Mutating an antibody Fv against D-ribose pyranase

The starting design is an antibody Fv that sits on a mostly helical patch of D-ribose pyranase from Alphaproteobacteria. Every verdict on binding is a prediction from a modelled interface, so structures and outcomes are computed, not measured.

Target: MKRTKLLNRHLSKLVASLGHTDEIVLADAGLPVPANVGVIDLAVSPGIPAFFDVLEALADEMIVEQAVFADEASEDLVTQIEVRLAHWAADTGKPIEHVRMSHEDFKERCSKARAVIRTGECTPYANLILVSGVPF

Starting design: VH: EVQLVQSGAEVKKPGESLKISCKGSGYNITDSNIGWVRQMPGKGLEWMGMIYMPEGLTYYSEKFKVQVTISADKSISTAYLQWSSLKASDTAMYYCARLNIGRSNALDYWGQGTLVTVSS VL: DIVMTQTPLSLSVTPGQPASISCRSSQSFTHEKERRRFHWYLQKPGQSPQLLIYEISKRFSGVPDRFSGSGSGTDFTLKISRVEAEDVGVYYCMQAVLLPYTFGQGTKVEIK

HC and LC mark the binder's heavy and light chains, each numbered sequentially rather than by an antibody scheme. The HC loops lie along the target helix from Glu75 to His87. The LC loops touch that helix too, and reach target Asp71 in a loop and His98 and Arg100 on a strand. Each step mutates the parent sequence, meaning the best design so far, and is judged against it.

1. HC Tyr52 hydrogen-bonds to target Asp76 and rests against Gln80, while LC Arg37 forms salt bridges with target Glu75 and Glu82. Does HC Y52F/LC R37G make a better or a worse binder? A worse one, by prediction. No reliable pose emerges, and losing the hydroxyl, the positive charge or both could be responsible.

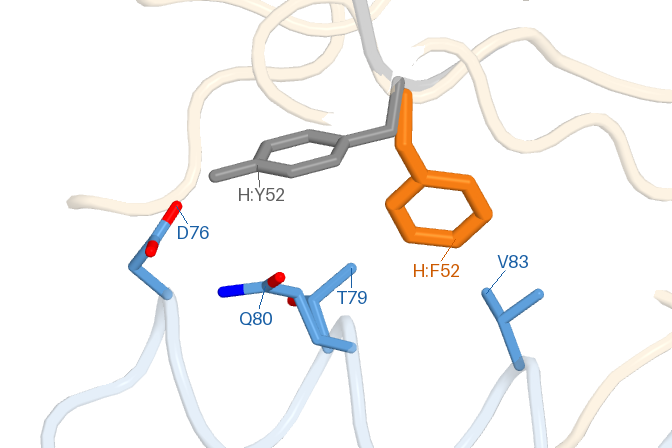
HC Y52F is overlaid on the parent's pose near target Asp76, Thr79, Gln80 and Val83, with the old side chain gray, the new one orange and target residues blue. Only one of the repeated predictions is pictured each time, with dashes for its possible hydrogen bonds; only those that persist from model to model count as bonds in the text.

2. HC Leu57 lies against target Val83 and Arg84. Does HC L57Q hurt or help? It hurts predicted binding. The variant's placement is uncertain, but a polar amide probably suits the greasy surface of Val83 less well than leucine does.

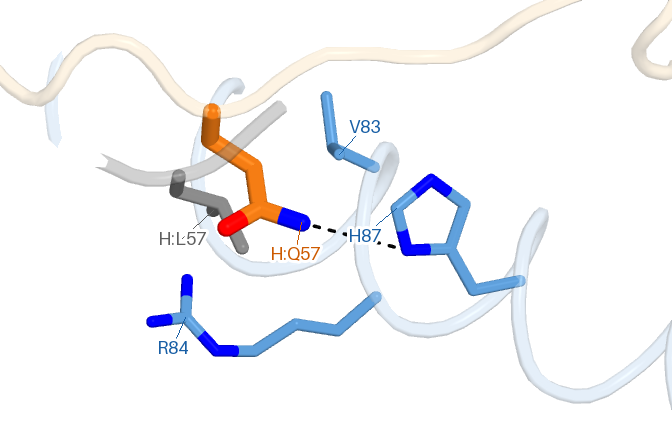
HC L57Q is shown with target Val83, Arg84 and His87.

3. HC Asn33 only grazes target Thr79, and HC Tyr59 covers target Ala86 and His87. After HC N33D/Y59R, does predicted binding go down? Yes, it does. The model finds no convincing fit, perhaps because the aromatic packing is gone or because either new charge is poorly accommodated.

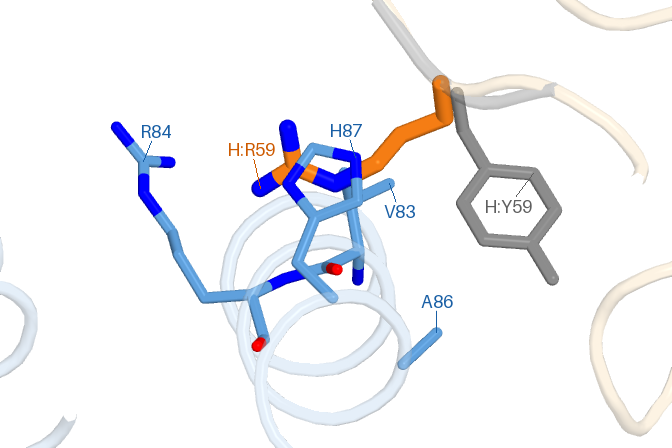
HC Y59R is overlaid on the parent's pose beside target Val83, Arg84, Ala86 and His87.

4. HC Glu55 forms a salt bridge with target Arg84, and HC Ile101 leans on target Glu75. Is predicted binding up, down or flat after HC E55Y/I101V? Down. New contacts cannot be read with confidence. Tyrosine gives up the charge pairing and valine shortens the packing side chain, and either might matter.

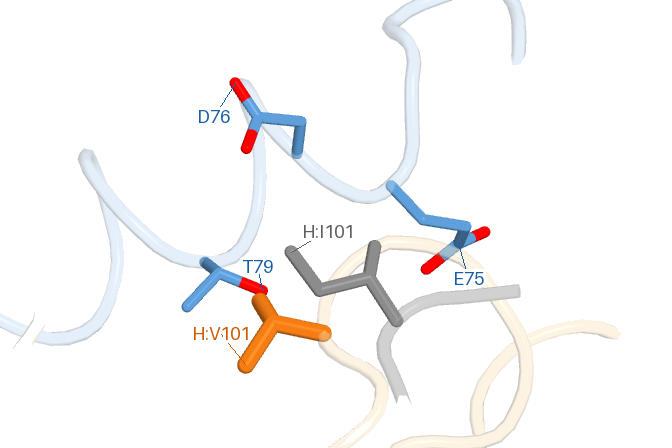
HC I101V is overlaid on the parent's pose beside target Glu75, Asp76 and Thr79.

5. LC His31 hydrogen-bonds to target Asp71 and touches Arg100. Does the LC H31F variant hold the target as well as before? No, it is predicted to hold less well. Its pose is unresolved, but phenylalanine cannot make that hydrogen bond, which suggests a ring alone is not enough here.

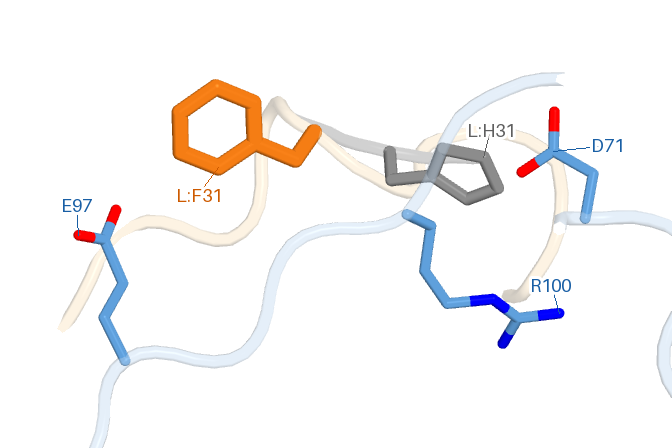
LC H31F is overlaid on the parent's pose beside target Asp71, Glu97 and Arg100.

6. HC Glu55 pairs with target Arg84, while LC Lys33 hydrogen-bonds to the backbone of target Asp71, near the similarly charged Arg100. How would you rate HC E55Y/LC K33N? Most likely harmful to predicted binding. No dependable pose results. A second setback involving E55Y hints that the salt bridge is useful in this parent, though neither step isolates it.

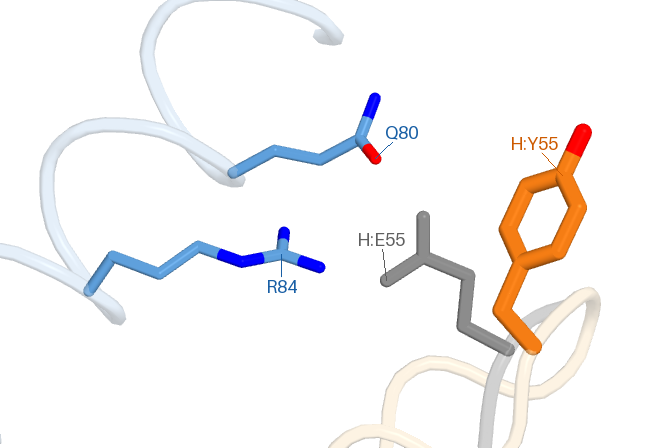
HC E55Y is overlaid on the parent's pose beside target Gln80 and Arg84.

7. HC Tyr52 still meets target Asp76 and Gln80, and LC Arg37 still bridges to target Glu75 and Glu82. Is the binder better or worse with HC Y52L/LC R37F? Worse, the model predicts, and it cannot place the variant firmly. As in step 1, nonpolar replacements seem a poor match for these acidic partners.

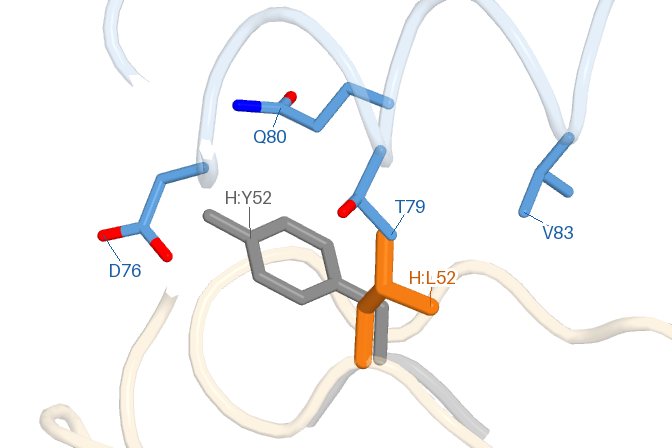
HC Y52L is shown with target Asp76, Thr79, Gln80 and Val83.

8. LC His31 contacts target Asp71 and Arg100, and LC Leu98 rests on target His98. Does LC H31R/L98N help or hurt? It hurts computed binding, leaving no trustworthy pose. Arginine may fit histidine's niche badly or be repelled by target Arg100, though the asparagine could also contribute.

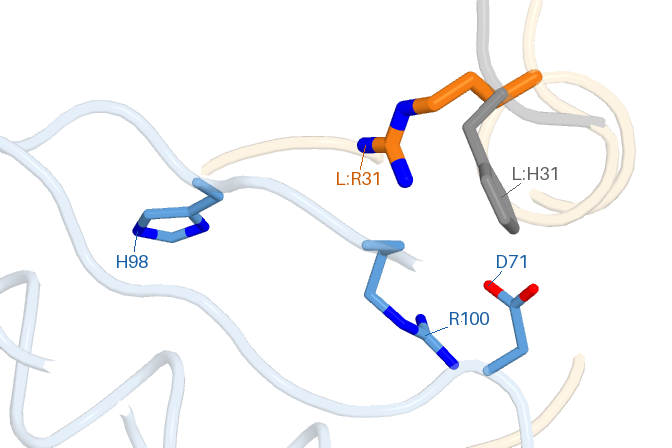
LC H31R is overlaid on the parent's pose beside target Asp71, His98 and Arg100.

9. LC L98R changes only the leucine that rests on target His98. Does predicted binding fall? No, it rises sharply, and this variant becomes the parent sequence. The arginine still lies against His98, and LC Glu34 now sits near the like-charged target Glu82. A long side chain may preserve packing while adding a useful charge, but the contacts do not explain so large a gain.

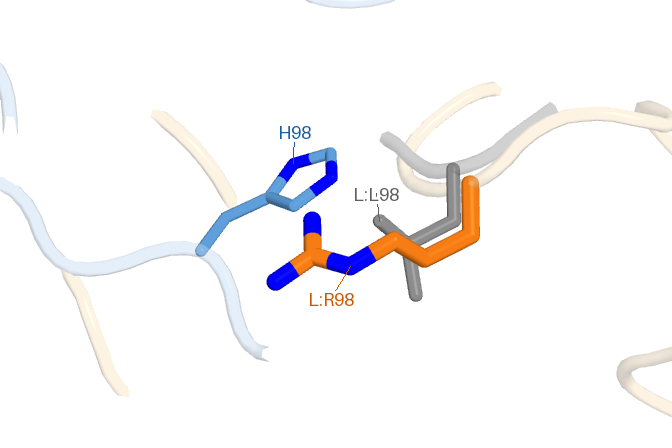
LC L98R is shown with target His98.

10. HC Thr58 hydrogen-bonds through its backbone to target His87, and LC Arg98 lies on target His98. Up, down or flat after HC T58S/LC R98K? Predicted binding is far down, with no settled pose. Both mutations look conservative, yet lysine lacks arginine's flat guanidinium group, and serine may support the loop's shape less well.

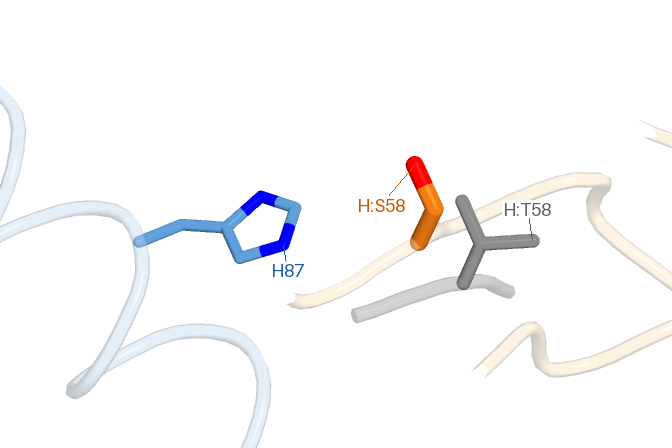
HC T58S is shown with target His87.

11. LC Lys33 bonds to the backbone of target Asp71 but sits near Arg100, and LC Glu34 sits near target Glu82. Does LC K33N/E34Q, which removes these like-charge pairings, hold on as well? No, its predicted grip is much weaker. LC Asn33 touches target Arg100 without the backbone bond, LC Gln34 makes no lasting contact, and HC Tyr59 leaves target His87. The lost contacts may outweigh any relief from repulsion.

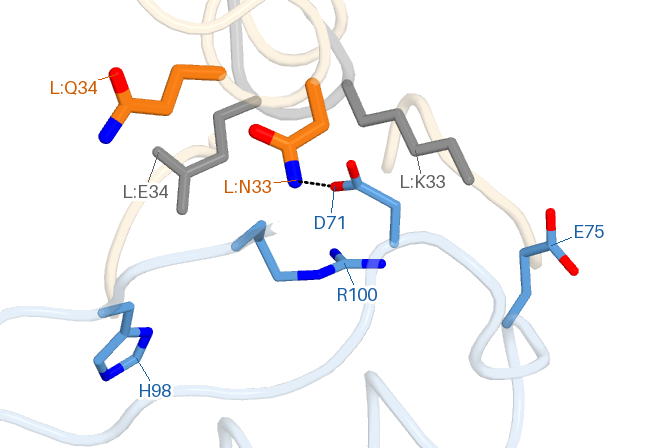
LC K33N/E34Q is shown with target Asp71, Glu75, His98 and Arg100.

12. HC Leu99, in the third heavy-chain loop, has no persistent contact with the target. How does HC L99G rate? Beneficial, by prediction, and it joins the parent sequence. Glycine makes no steady contact either, but HC Glu55 now rests against target Gln80. The effect is presumably indirect, perhaps letting the loops settle differently.

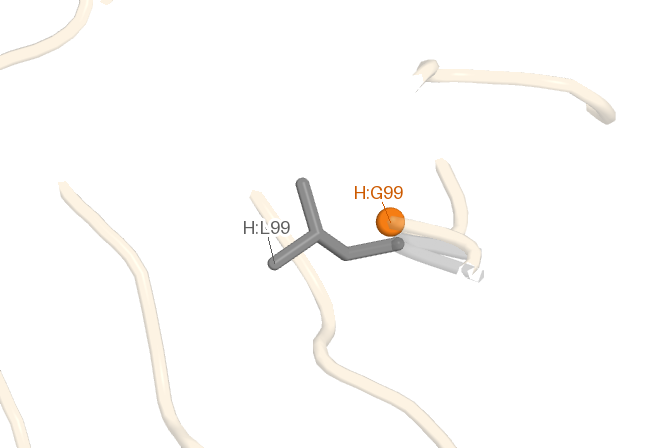
HC L99G is shown with no target residue close enough to draw.

13. LC Glu34 remains near the negatively charged target Glu82. Does reversing its charge with LC E34R give a better or a worse binder? A far worse one, in the prediction. The arginine forms a salt bridge with target Asp71, and LC Arg37 picks up one with target Glu75. However, LC His31 and Lys33 lose their hydrogen bonds to Asp71, and His31 leaves target Arg100. The newcomer seems to displace more valuable contacts.

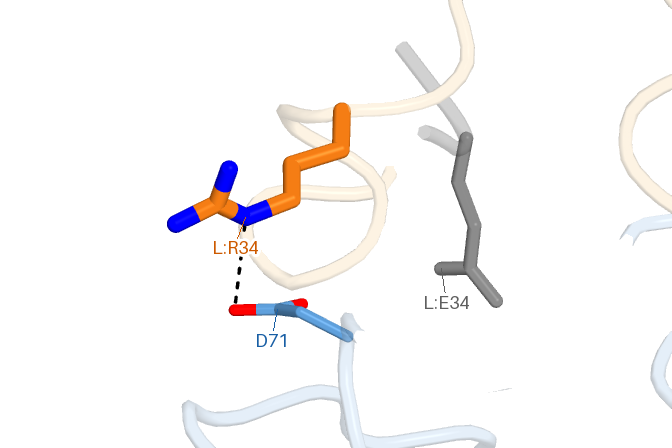
LC E34R is shown beside target Asp71, with the parent overlaid on the new pose.

14. HC Leu107 has no stable target contact, whereas LC Leu99 nestles against target Val83 and Ala86. Does HC L107F/LC L99I hurt or help? It hurts predicted binding badly, and the pose becomes uncertain. Isoleucine's earlier branching may spoil the fit on the helix, or the bulkier phenylalanine may disturb the heavy-chain loop.

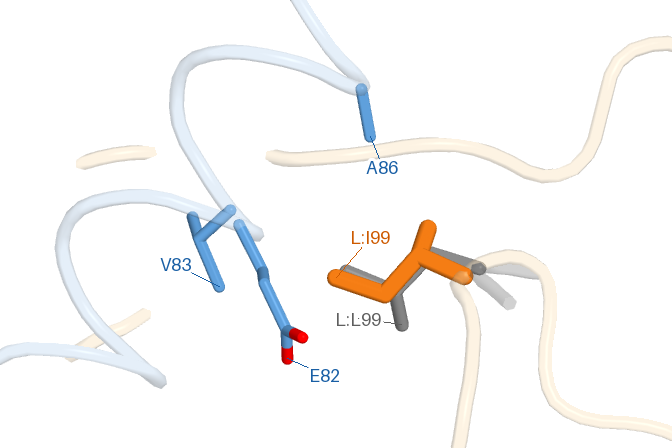
LC L99I is shown with target Glu82, Val83 and Ala86.

15. Neither HC Arg103 nor HC Asn105 consistently touches the target. Does predicted binding drop after HC R103L/N105H? No, it goes up, and both mutations enter the parent sequence. HC His105 meets target Thr79 and hydrogen-bonds to it, while HC Leu103 remains unengaged. LC Lys33 gains a salt bridge with target Glu75, although HC Tyr52 loses its bond to target Asp76 and HC Glu55 leaves target Gln80. The Thr79 contact is a plausible contributor, but the two mutations are not tested apart.

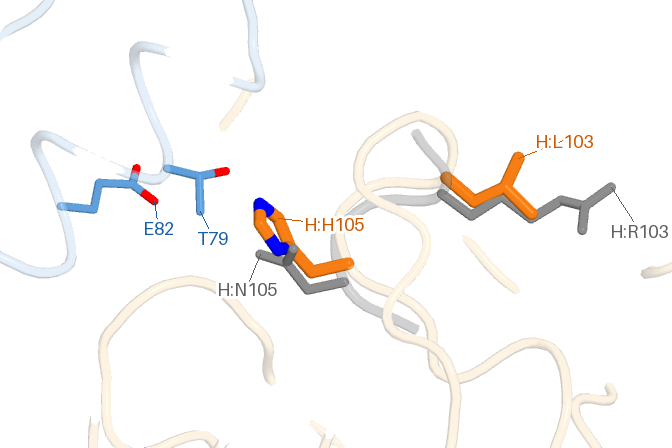
HC R103L/N105H is shown with target Thr79 and Glu82.

16. LC Glu34 still neighbours target Glu82. Is predicted binding up, down or flat with LC E34K? Steeply down. The new lysine hydrogen-bonds to target His98, but LC His31 and Lys33 lose their hydrogen bonds to target Asp71. LC Lys33 now merely rests on Asp71 and gives up its salt bridge to target Glu75. Together with steps 11 and 13, this suggests that LC Glu34 helps keep its loop aligned.

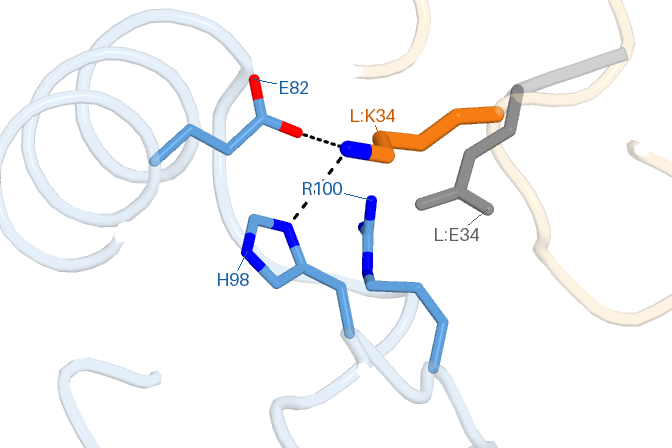
LC E34K is shown with target Glu82, His98 and Arg100.

The best design comes from step 15. It carries HC L99G/R103L/N105H and LC L98R, has a confidently modelled interface, and is predicted to bind far better than the start.

Final design: VH: EVQLVQSGAEVKKPGESLKISCKGSGYNITDSNIGWVRQMPGKGLEWMGMIYMPEGLTYYSEKFKVQVTISADKSISTAYLQWSSLKASDTAMYYCARGNIGLSHALDYWGQGTLVTVSS VL: DIVMTQTPLSLSVTPGQPASISCRSSQSFTHEKERRRFHWYLQKPGQSPQLLIYEISKRFSGVPDRFSGSGSGTDFTLKISRVEAEDVGVYYCMQAVRLPYTFGQGTKVEIK

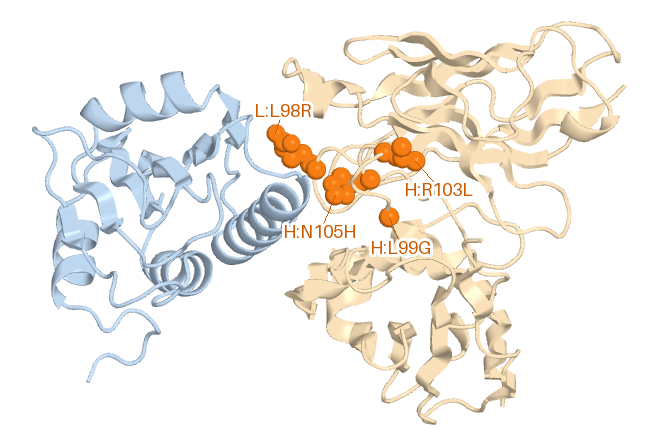
The final complex shows the target in pale blue and the binder in pale orange, with side chains that differ from the start as orange spheres.

Along the target helix, the predictions favor nonpolar and aromatic packing: HC Leu57 and LC Leu99 around Val83, HC Tyr59 on Ala86 and His87, HC Tyr52 on Thr79 and Gln80, and HC Ile101 on Glu75 and Thr79. Polar partners complete the fit, with HC His105 bonding to target Thr79, the HC Thr58 backbone to target His87, and LC Arg37 pairing with target Glu82.

Beside the helix, they favor arginine at LC 98 against target His98, and the hydrogen-bond donors LC His31 and Lys33 directed at target Asp71. Away from direct contact, they prefer glycine to leucine at HC 99.

They disfavor a polar amide at HC 57, nonpolar replacements for the partners of the target's acidic residues, and a positive charge at LC 34. Even conservative-looking pairs of mutations can be costly, and an apparent charge clash is better left alone when removing it sacrifices the modelled hydrogen bonds to target Asp71.